Interviewer: The target is a DUF2750 domain-containing protein from Oceanospirillaceae, possibly just one domain of it, and the binder is a nanobody.

Target sequence: MRFTPYDEEYAAVPELRGAELLDYFLLRAFETEEVWSLREGKDWMIRDASEHRVMSLWPYKRYASDAALDIWQSGRPDAVALEYFLEDIIPELIADNILFDVMPRNGETGFLISPQKLASIFEGMMDAGEYRLDG

Starting design: QVQLVESGGGLVQPGGSLRLSCAASRSLSSFSSMGWYRQAPGKERESVASHILGLFSDYADSVKGRFTISRDNAKNTVYLQMNSLKPEDTAVYYCTTLDRDTYRISWGQGTQVTVSS

Predicted structure:
Amino acid sequence: MRFTPYDEEYAAVPELRGAELLDYFLLRAFETEEVWSLREGKDWMIRDASEHRVMSLWPYKRYASDAALDIWQSGRPDAVALEYFLEDIIPELIADNILFDVMPRNGETGFLISPQKLASIFEGMMDAGEYRLDG
Amino acid sequence: QVQLVESGGGLVQPGGSLRLSCAASRSLSSFSSMGWYRQAPGKERESVASHILGLFSDYADSVKGRFTISRDNAKNTVYLQMNSLKPEDTAVYYCTTLDRDTYRISWGQGTQVTVSS
Repeated sequence: MRFTPYDEEYAAVPELRGAELLDYFLLRAFETEEVWSLREGKDWMIRDASEHRVMSLWPYKRYASDAALDIWQSGRPDAVALEYFLEDIIPELIADNILFDVMPRNGETGFLISPQKLASIFEGMMDAGEYRLDG
Repeated sequence: QVQLVESGGGLVQPGGSLRLSCAASRSLSSFSSMGWYRQAPGKERESVASHILGLFSDYADSVKGRFTISRDNAKNTVYLQMNSLKPEDTAVYYCTTLDRDTYRISWGQGTQVTVSS
């Protein structure tokens, strides 16, 4: 199991656009079974972004660290297990009407998605993984 | 529903080569990821090689430099060229895809690769 991006992969991230950012995040977070974001103190960093409150997500520490060094210097990279993210963190964020900003990089917004939709996608991927032989 | 049909597995001696094929029932442009997983008896399934977003290919460290993923868009087929095969490469190899729009993961039936004297 790899927990850092390959050099070619890392170099290609700036080329990702729109739904490609979500697709990349889903693939890597599903494989690693963990999700990275930023903390402020003991709480997750939640930012105002136009008309939304958002929490950033990455599949690897390196991307979260890059963002913290670049534009979110009060943030400290931290991870949670995917299962805990889905079962414990997402329900709280739904209650607080917070969106995810997936794979922000180079100071640009990533892919915005609701916690409900993201959880639905991961649950579908996990179900298909359990039944890897269709039919 | 997407159907994935693998072929090309078999018995080969250490140091030998095989090429696995995976024919998809749909254009490869409909997938954000295409790849190969393997599972040996008593072990967890592991990713072997993936082609991601049309932009890059990843390989497990254990196969890097020996295995190459490729594709033929006209034939809707993904390949895994396996060189310098070792006994530890013995496993059932599965073709996988991630649907670009629905995020459904699809799996083939698997093809057995056995590396033995």

How does this design sit on the target?

Designer: The prediction finds no reliable placement for it. Every structure and outcome here is computed, a model's estimate of binding with no measurement behind it. Numbering runs sequentially along each chain, without an antibody scheme, and mutations are always in the binder.

Interviewer: What does S33→T do in CDR1?

Designer: S33 has no assignable partner, and the mutation is computed to be unfavorable. Threonine adds a methyl beside the hydroxyl, but the binder remains unplaced, so contacts offer no explanation.

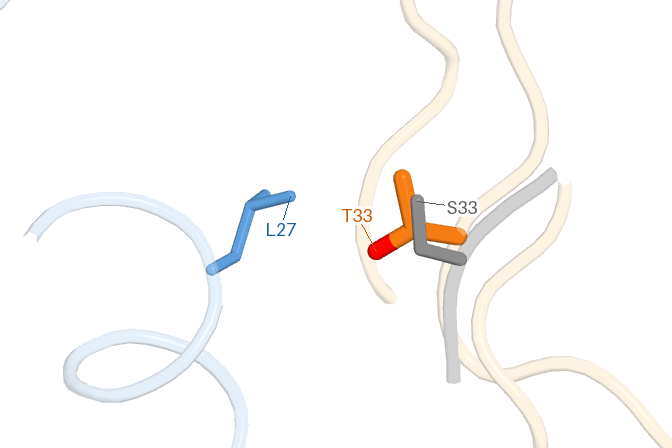
S33→T near target L27, with the old side chain gray, the new one orange and target residues blue. The close-ups each come from a single predicted structure, whose polar contacts are dashed; the discussion ignores those that don't recur across predictions.

Interviewer: What about S32→T in CDR1 with R104→S and I105→T in CDR3?

Designer: None of the old residues has known contacts. The combination is predicted to be neutral. Removing a positive charge and making CDR3 more polar leaves the pose uncertain.

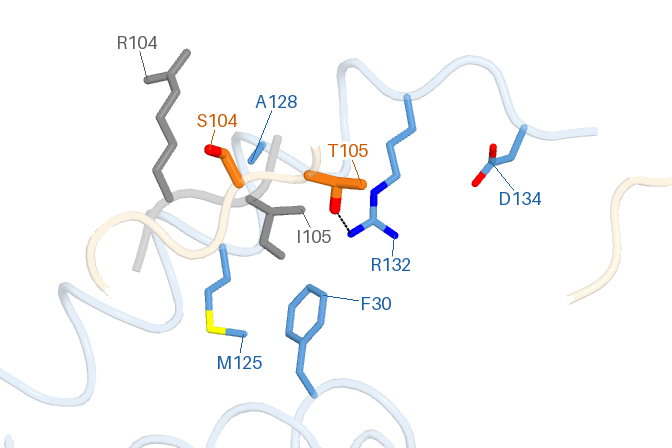
R104→S and I105→T with target F30, M125, A128 and R132.

Interviewer: And S33→N with L98→P in CDR3?

Designer: Again there are no dependable starting contacts. Predicted affinity is lower, and the pose stays unresolved. Proline restricts the backbone and might distort CDR3, though its effect can't be separated from the asparagine's.

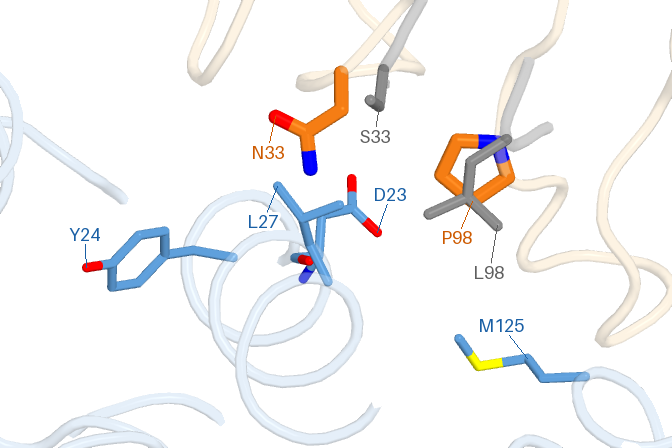
S33→N and L98→P with target D23, Y24, L27 and M125.

Interviewer: Suppose S32→K comes with I52→W and F56→R in CDR2?

Designer: What the original residues touch is unknown. This candidate is disfavored by the calculation. It gains positive charge and a bulky ring without finding a definite site.

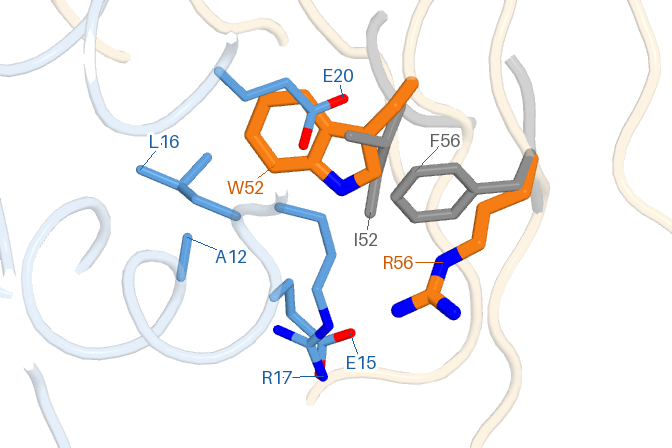
I52→W and F56→R with target A12, E15, L16, R17 and E20, the old binder laid onto the new pose.

Interviewer: How do L53→V and Y59→R in CDR2 fare with Y103→F in CDR3?

Designer: Their partners are likewise undefined, and the candidate is predicted to bind more weakly. With the binder still unplaced, I can't tell whether the shorter side chain, the new charge or the missing hydroxyl is responsible.

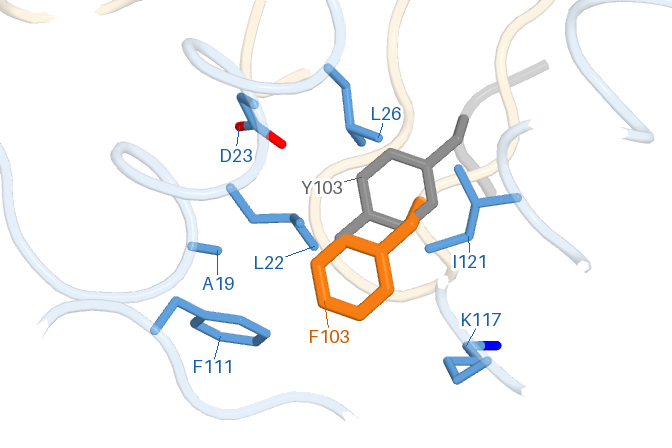
Y103→F with target L22, D23, L26 and I121.

Interviewer: What happens with S32→T and M34→V, both in CDR1?

Designer: Neither old residue has an established contact. Predicted affinity is essentially unchanged, and these small branched side chains bring no clear pose.

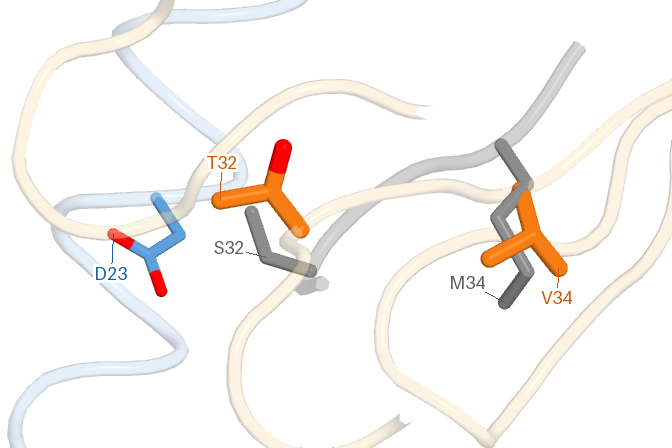
S32→T and M34→V with target D23.

Interviewer: And L53→K, R104→D and I105→E?

Designer: These also start without identifiable partners. Together they are predicted to be deleterious. Two hydrophobic residues become charged and one charge is reversed, but there is no trustworthy interface from which to read a cause.

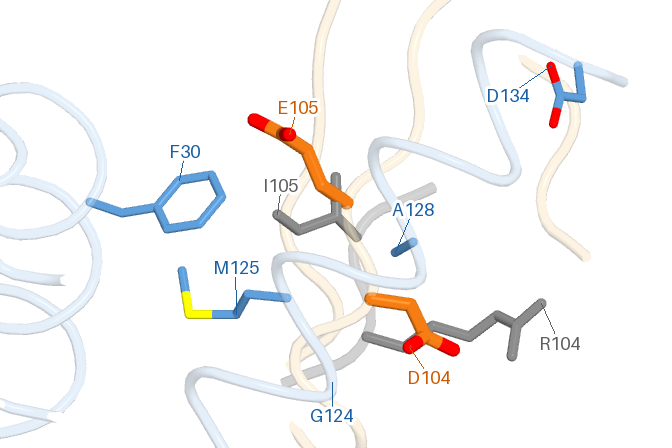
R104→D and I105→E with target F30, M125, A128 and D134.

Interviewer: What about F56→I, Y103→F and R104→A?

Designer: No contacts can be assigned to the originals. The set is computed to be unfavorable. It removes a ring, a hydroxyl and a charge, and the placement remains in doubt. The starting sequence is still the best design so far.

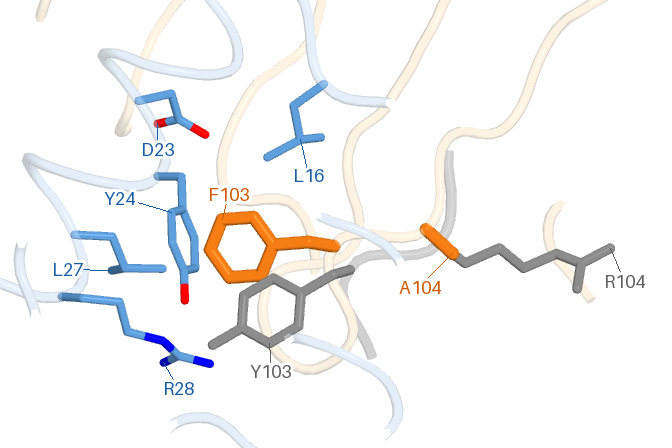
Y103→F and R104→A with target L16, D23, Y24, L27 and R28, the old binder laid onto the new pose.

Interviewer: What does L98→F do alone?

Designer: L98 has no defined partner. With phenylalanine, predicted affinity is far higher, making this the best design so far. The binder now takes a definite pose, with F98 against target L26, L27 and M125. These are hydrophobic helix residues, and a broad ring probably covers them better than leucine, giving the loop an anchor.

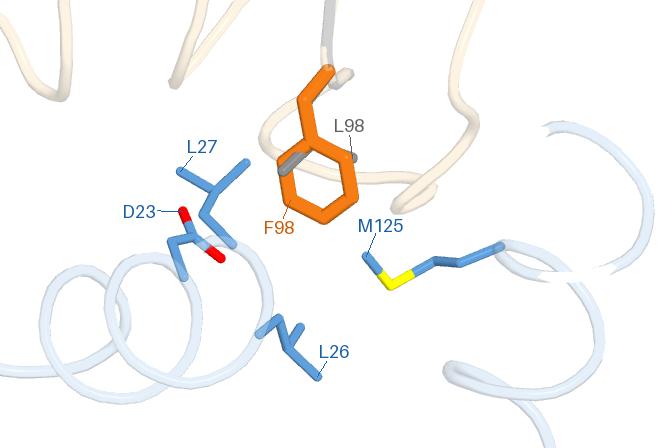
L98→F with target D23, L26, L27 and M125.

Interviewer: With F98 in place, what about I105→V?

Designer: I105 rests against target F30 and M125. The mutation is predicted to be strongly deleterious and is dropped. Valine loses both partners and only grazes target A128 and R132. Binder W107 also leaves target L133, while binder L55 gains target E15. Valine is just one carbon smaller, so reach into this hydrophobic patch seems to matter greatly.

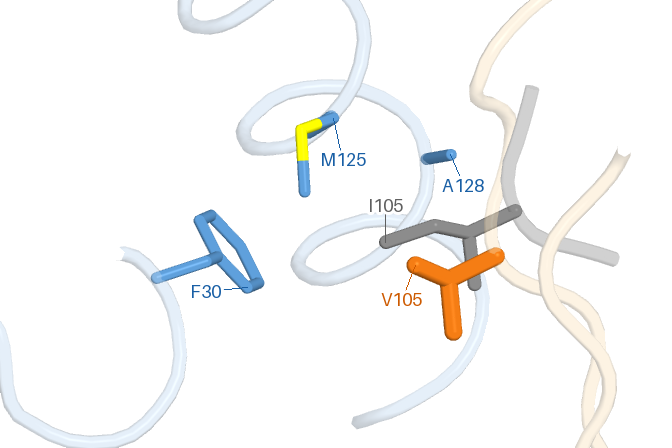
I105→V with target F30, M125 and A128.

Interviewer: And L55→K in CDR2 with I105→F?

Designer: L55 lies against target A12 and L16, and I105 against target F30 and M125. The pair is favored by the calculation and becomes the best design so far. F105 keeps isoleucine's partners and adds target L27, while K55 keeps only target L16. Binder L53 also picks up target L16, and F98 lets go of target L26. A ring filling the patch more fully would fit the valine result, but the lysine may share the credit.

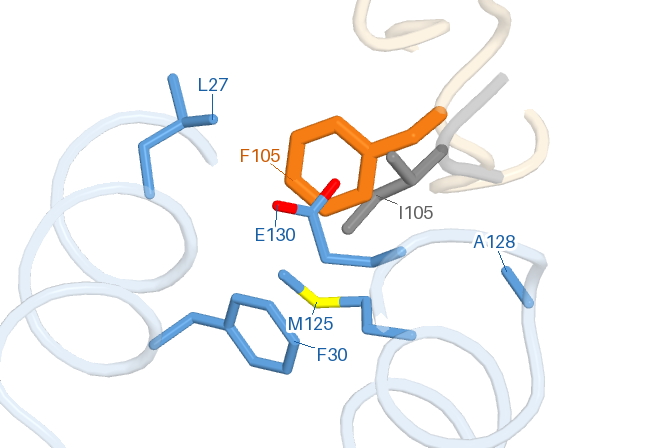
I105→F with target L27, F30, M125 and A128.

Interviewer: What follows from F98→L with F105→T?

Designer: Both rings touch target L27 and M125, and F105 also meets target F30. The candidate is predicted to bind far more weakly, so both phenylalanines stay. L98 retains only target L27, and T105 merely brushes target A128. Binder Y103 trades target L22 for M125 and a hydrogen bond to D23, and binder F56 gains target A12. Those additions apparently can't replace the lost hydrophobic cover.

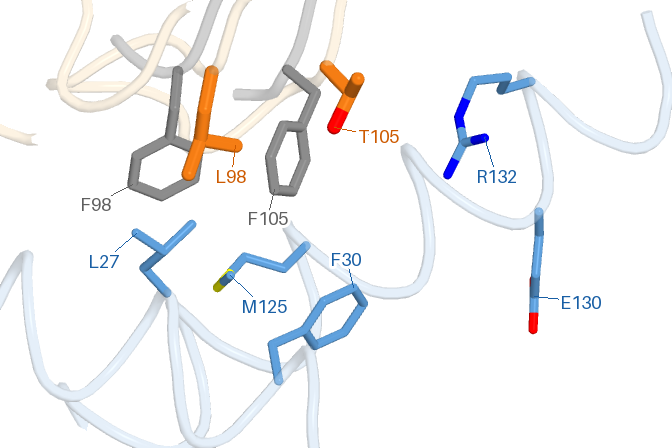
F98→L and F105→T with target L27, F30 and M125.

Interviewer: How about F56→Y with Y103→N?

Designer: F56 lies along target E8, E9 and Y24, while Y103 sits on target L22, L26 and I121. Predicted affinity is much lower, and the pair is set aside. The binder no longer has a reliable pose. Small, polar asparagine would be a poor cover for that hydrophobic cluster, although the extra hydroxyl at binder position 56 could also contribute.

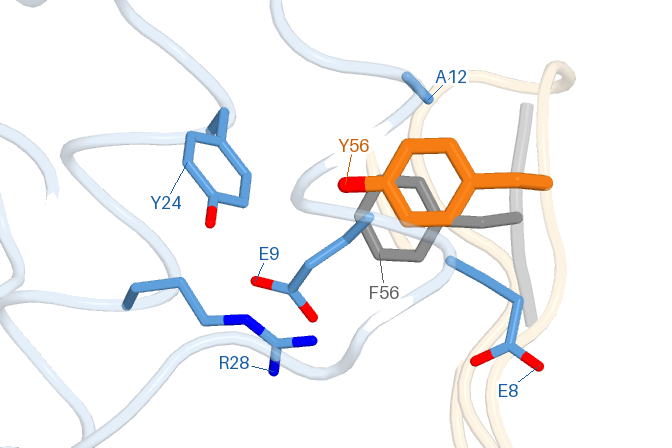
F56→Y with target E8, E9, A12, Y24 and R28.

Interviewer: And S32→Y with Y59→L?

Designer: S32 touches target D23, and Y59 has a backbone hydrogen bond with target Y6. This is computed to be highly unfavorable and isn't kept. Y32 stays against target D23 and hydrogen-bonds to it, but L59 hardly reaches target Y6, and the pose shifts. Binder S33, R45 and Y103 lose target L27, L133 and L22 respectively, though binder F56 gains target A12. Either mutation could cause the shift, which seems to cost more than the new bond returns.

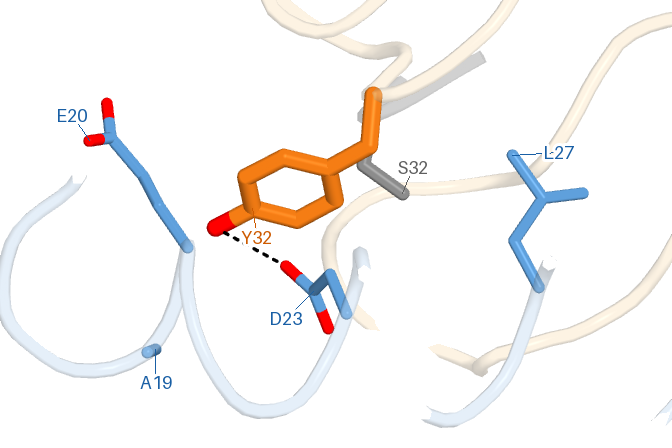
S32→Y with target A19, E20, D23 and L27.

Interviewer: What about S32→I with D99→S and R100→K in CDR3?

Designer: S32 contacts target D23, R100 only skims that residue, and D99 has no lasting partner. The combination is predicted to be beneficial and becomes the best design so far. The new residues make much the same contacts as the old, so the differences lie elsewhere. Binder K55 leaves target L16, forming a salt bridge with target E20 and a hydrogen bond to the backbone of target E15. Binder F56 gains target A12, while binder S33 and L53 lose target L27 and Y24 respectively. Removing an aspartate may suit this acidic surface, but no single mutation can be credited.

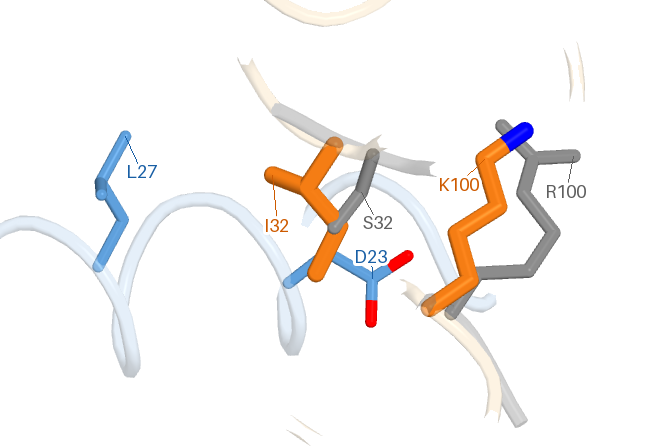
S32→I and R100→K with target D23 and L27.

Interviewer: What does D58→G do in CDR2?

Designer: D58 lies against target Y6 and E9, close to the like charge of E9, and forms a salt bridge with target R28. The calculation disfavors glycine, so aspartate stays. G58 keeps only a faint contact with target Y6, though binder S33 regains target L27. The salt bridge and packing probably outweigh the repulsion, and glycine may also loosen the loop.

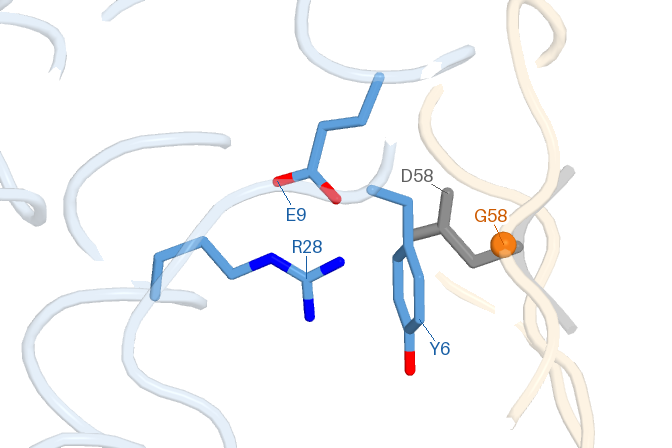
D58→G with target Y6, E9 and R28.

Interviewer: Which design is best overall?

Designer: The one carrying S32→I, L55→K, L98→F, D99→S, R100→K and I105→F. It has a confident modelled interface and is predicted to bind far more tightly than the start.

Final design: QVQLVESGGGLVQPGGSLRLSCAASRSLSSFISMGWYRQAPGKERESVASHILGKFSDYADSVKGRFTISRDNAKNTVYLQMNSLKPEDTAVYYCTTFSKDTYRFSWGQGTQVTVSS

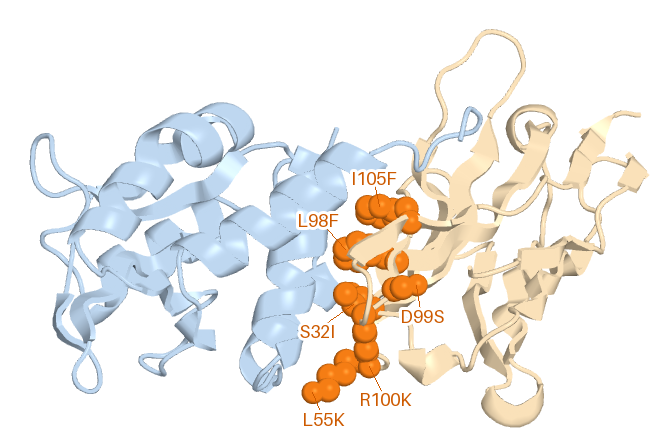
The final complex, with the target pale blue, the binder pale orange and side chains that differ from the start as orange spheres.

Interviewer: So what does this target want from a binder?

Designer: The predictions favor aromatic CDR3 side chains over its hydrophobic helix surfaces. Binder F98 covers target L27 and M125, and F105 covers target L27 and F30. Binder Y103 lies on target L26, I121 and M125 while hydrogen-bonding to D23. The clearest evidence is for a ring at binder position 98 and enough hydrophobic reach at 105.

In CDR2, the favored design mixes packing with complementary charges. Binder I52 meets target L27, L53 meets target L16 and E20, and F56 meets target E9, A12 and Y24. Positive K55 pairs with target E20, and negative D58 with target R28. Around these, binder I32, R104, R45 and W107 touch target D23, A128, L133 and R132 respectively.

The predictions argue against smaller side chains at binder positions 98 and 105, and against removing the aspartate at 58. Asparagine at 103 and tyrosine at 32 call for caution too, though each appears only alongside another mutation. An added hydrogen bond is not expected to make up for lost hydrophobic packing.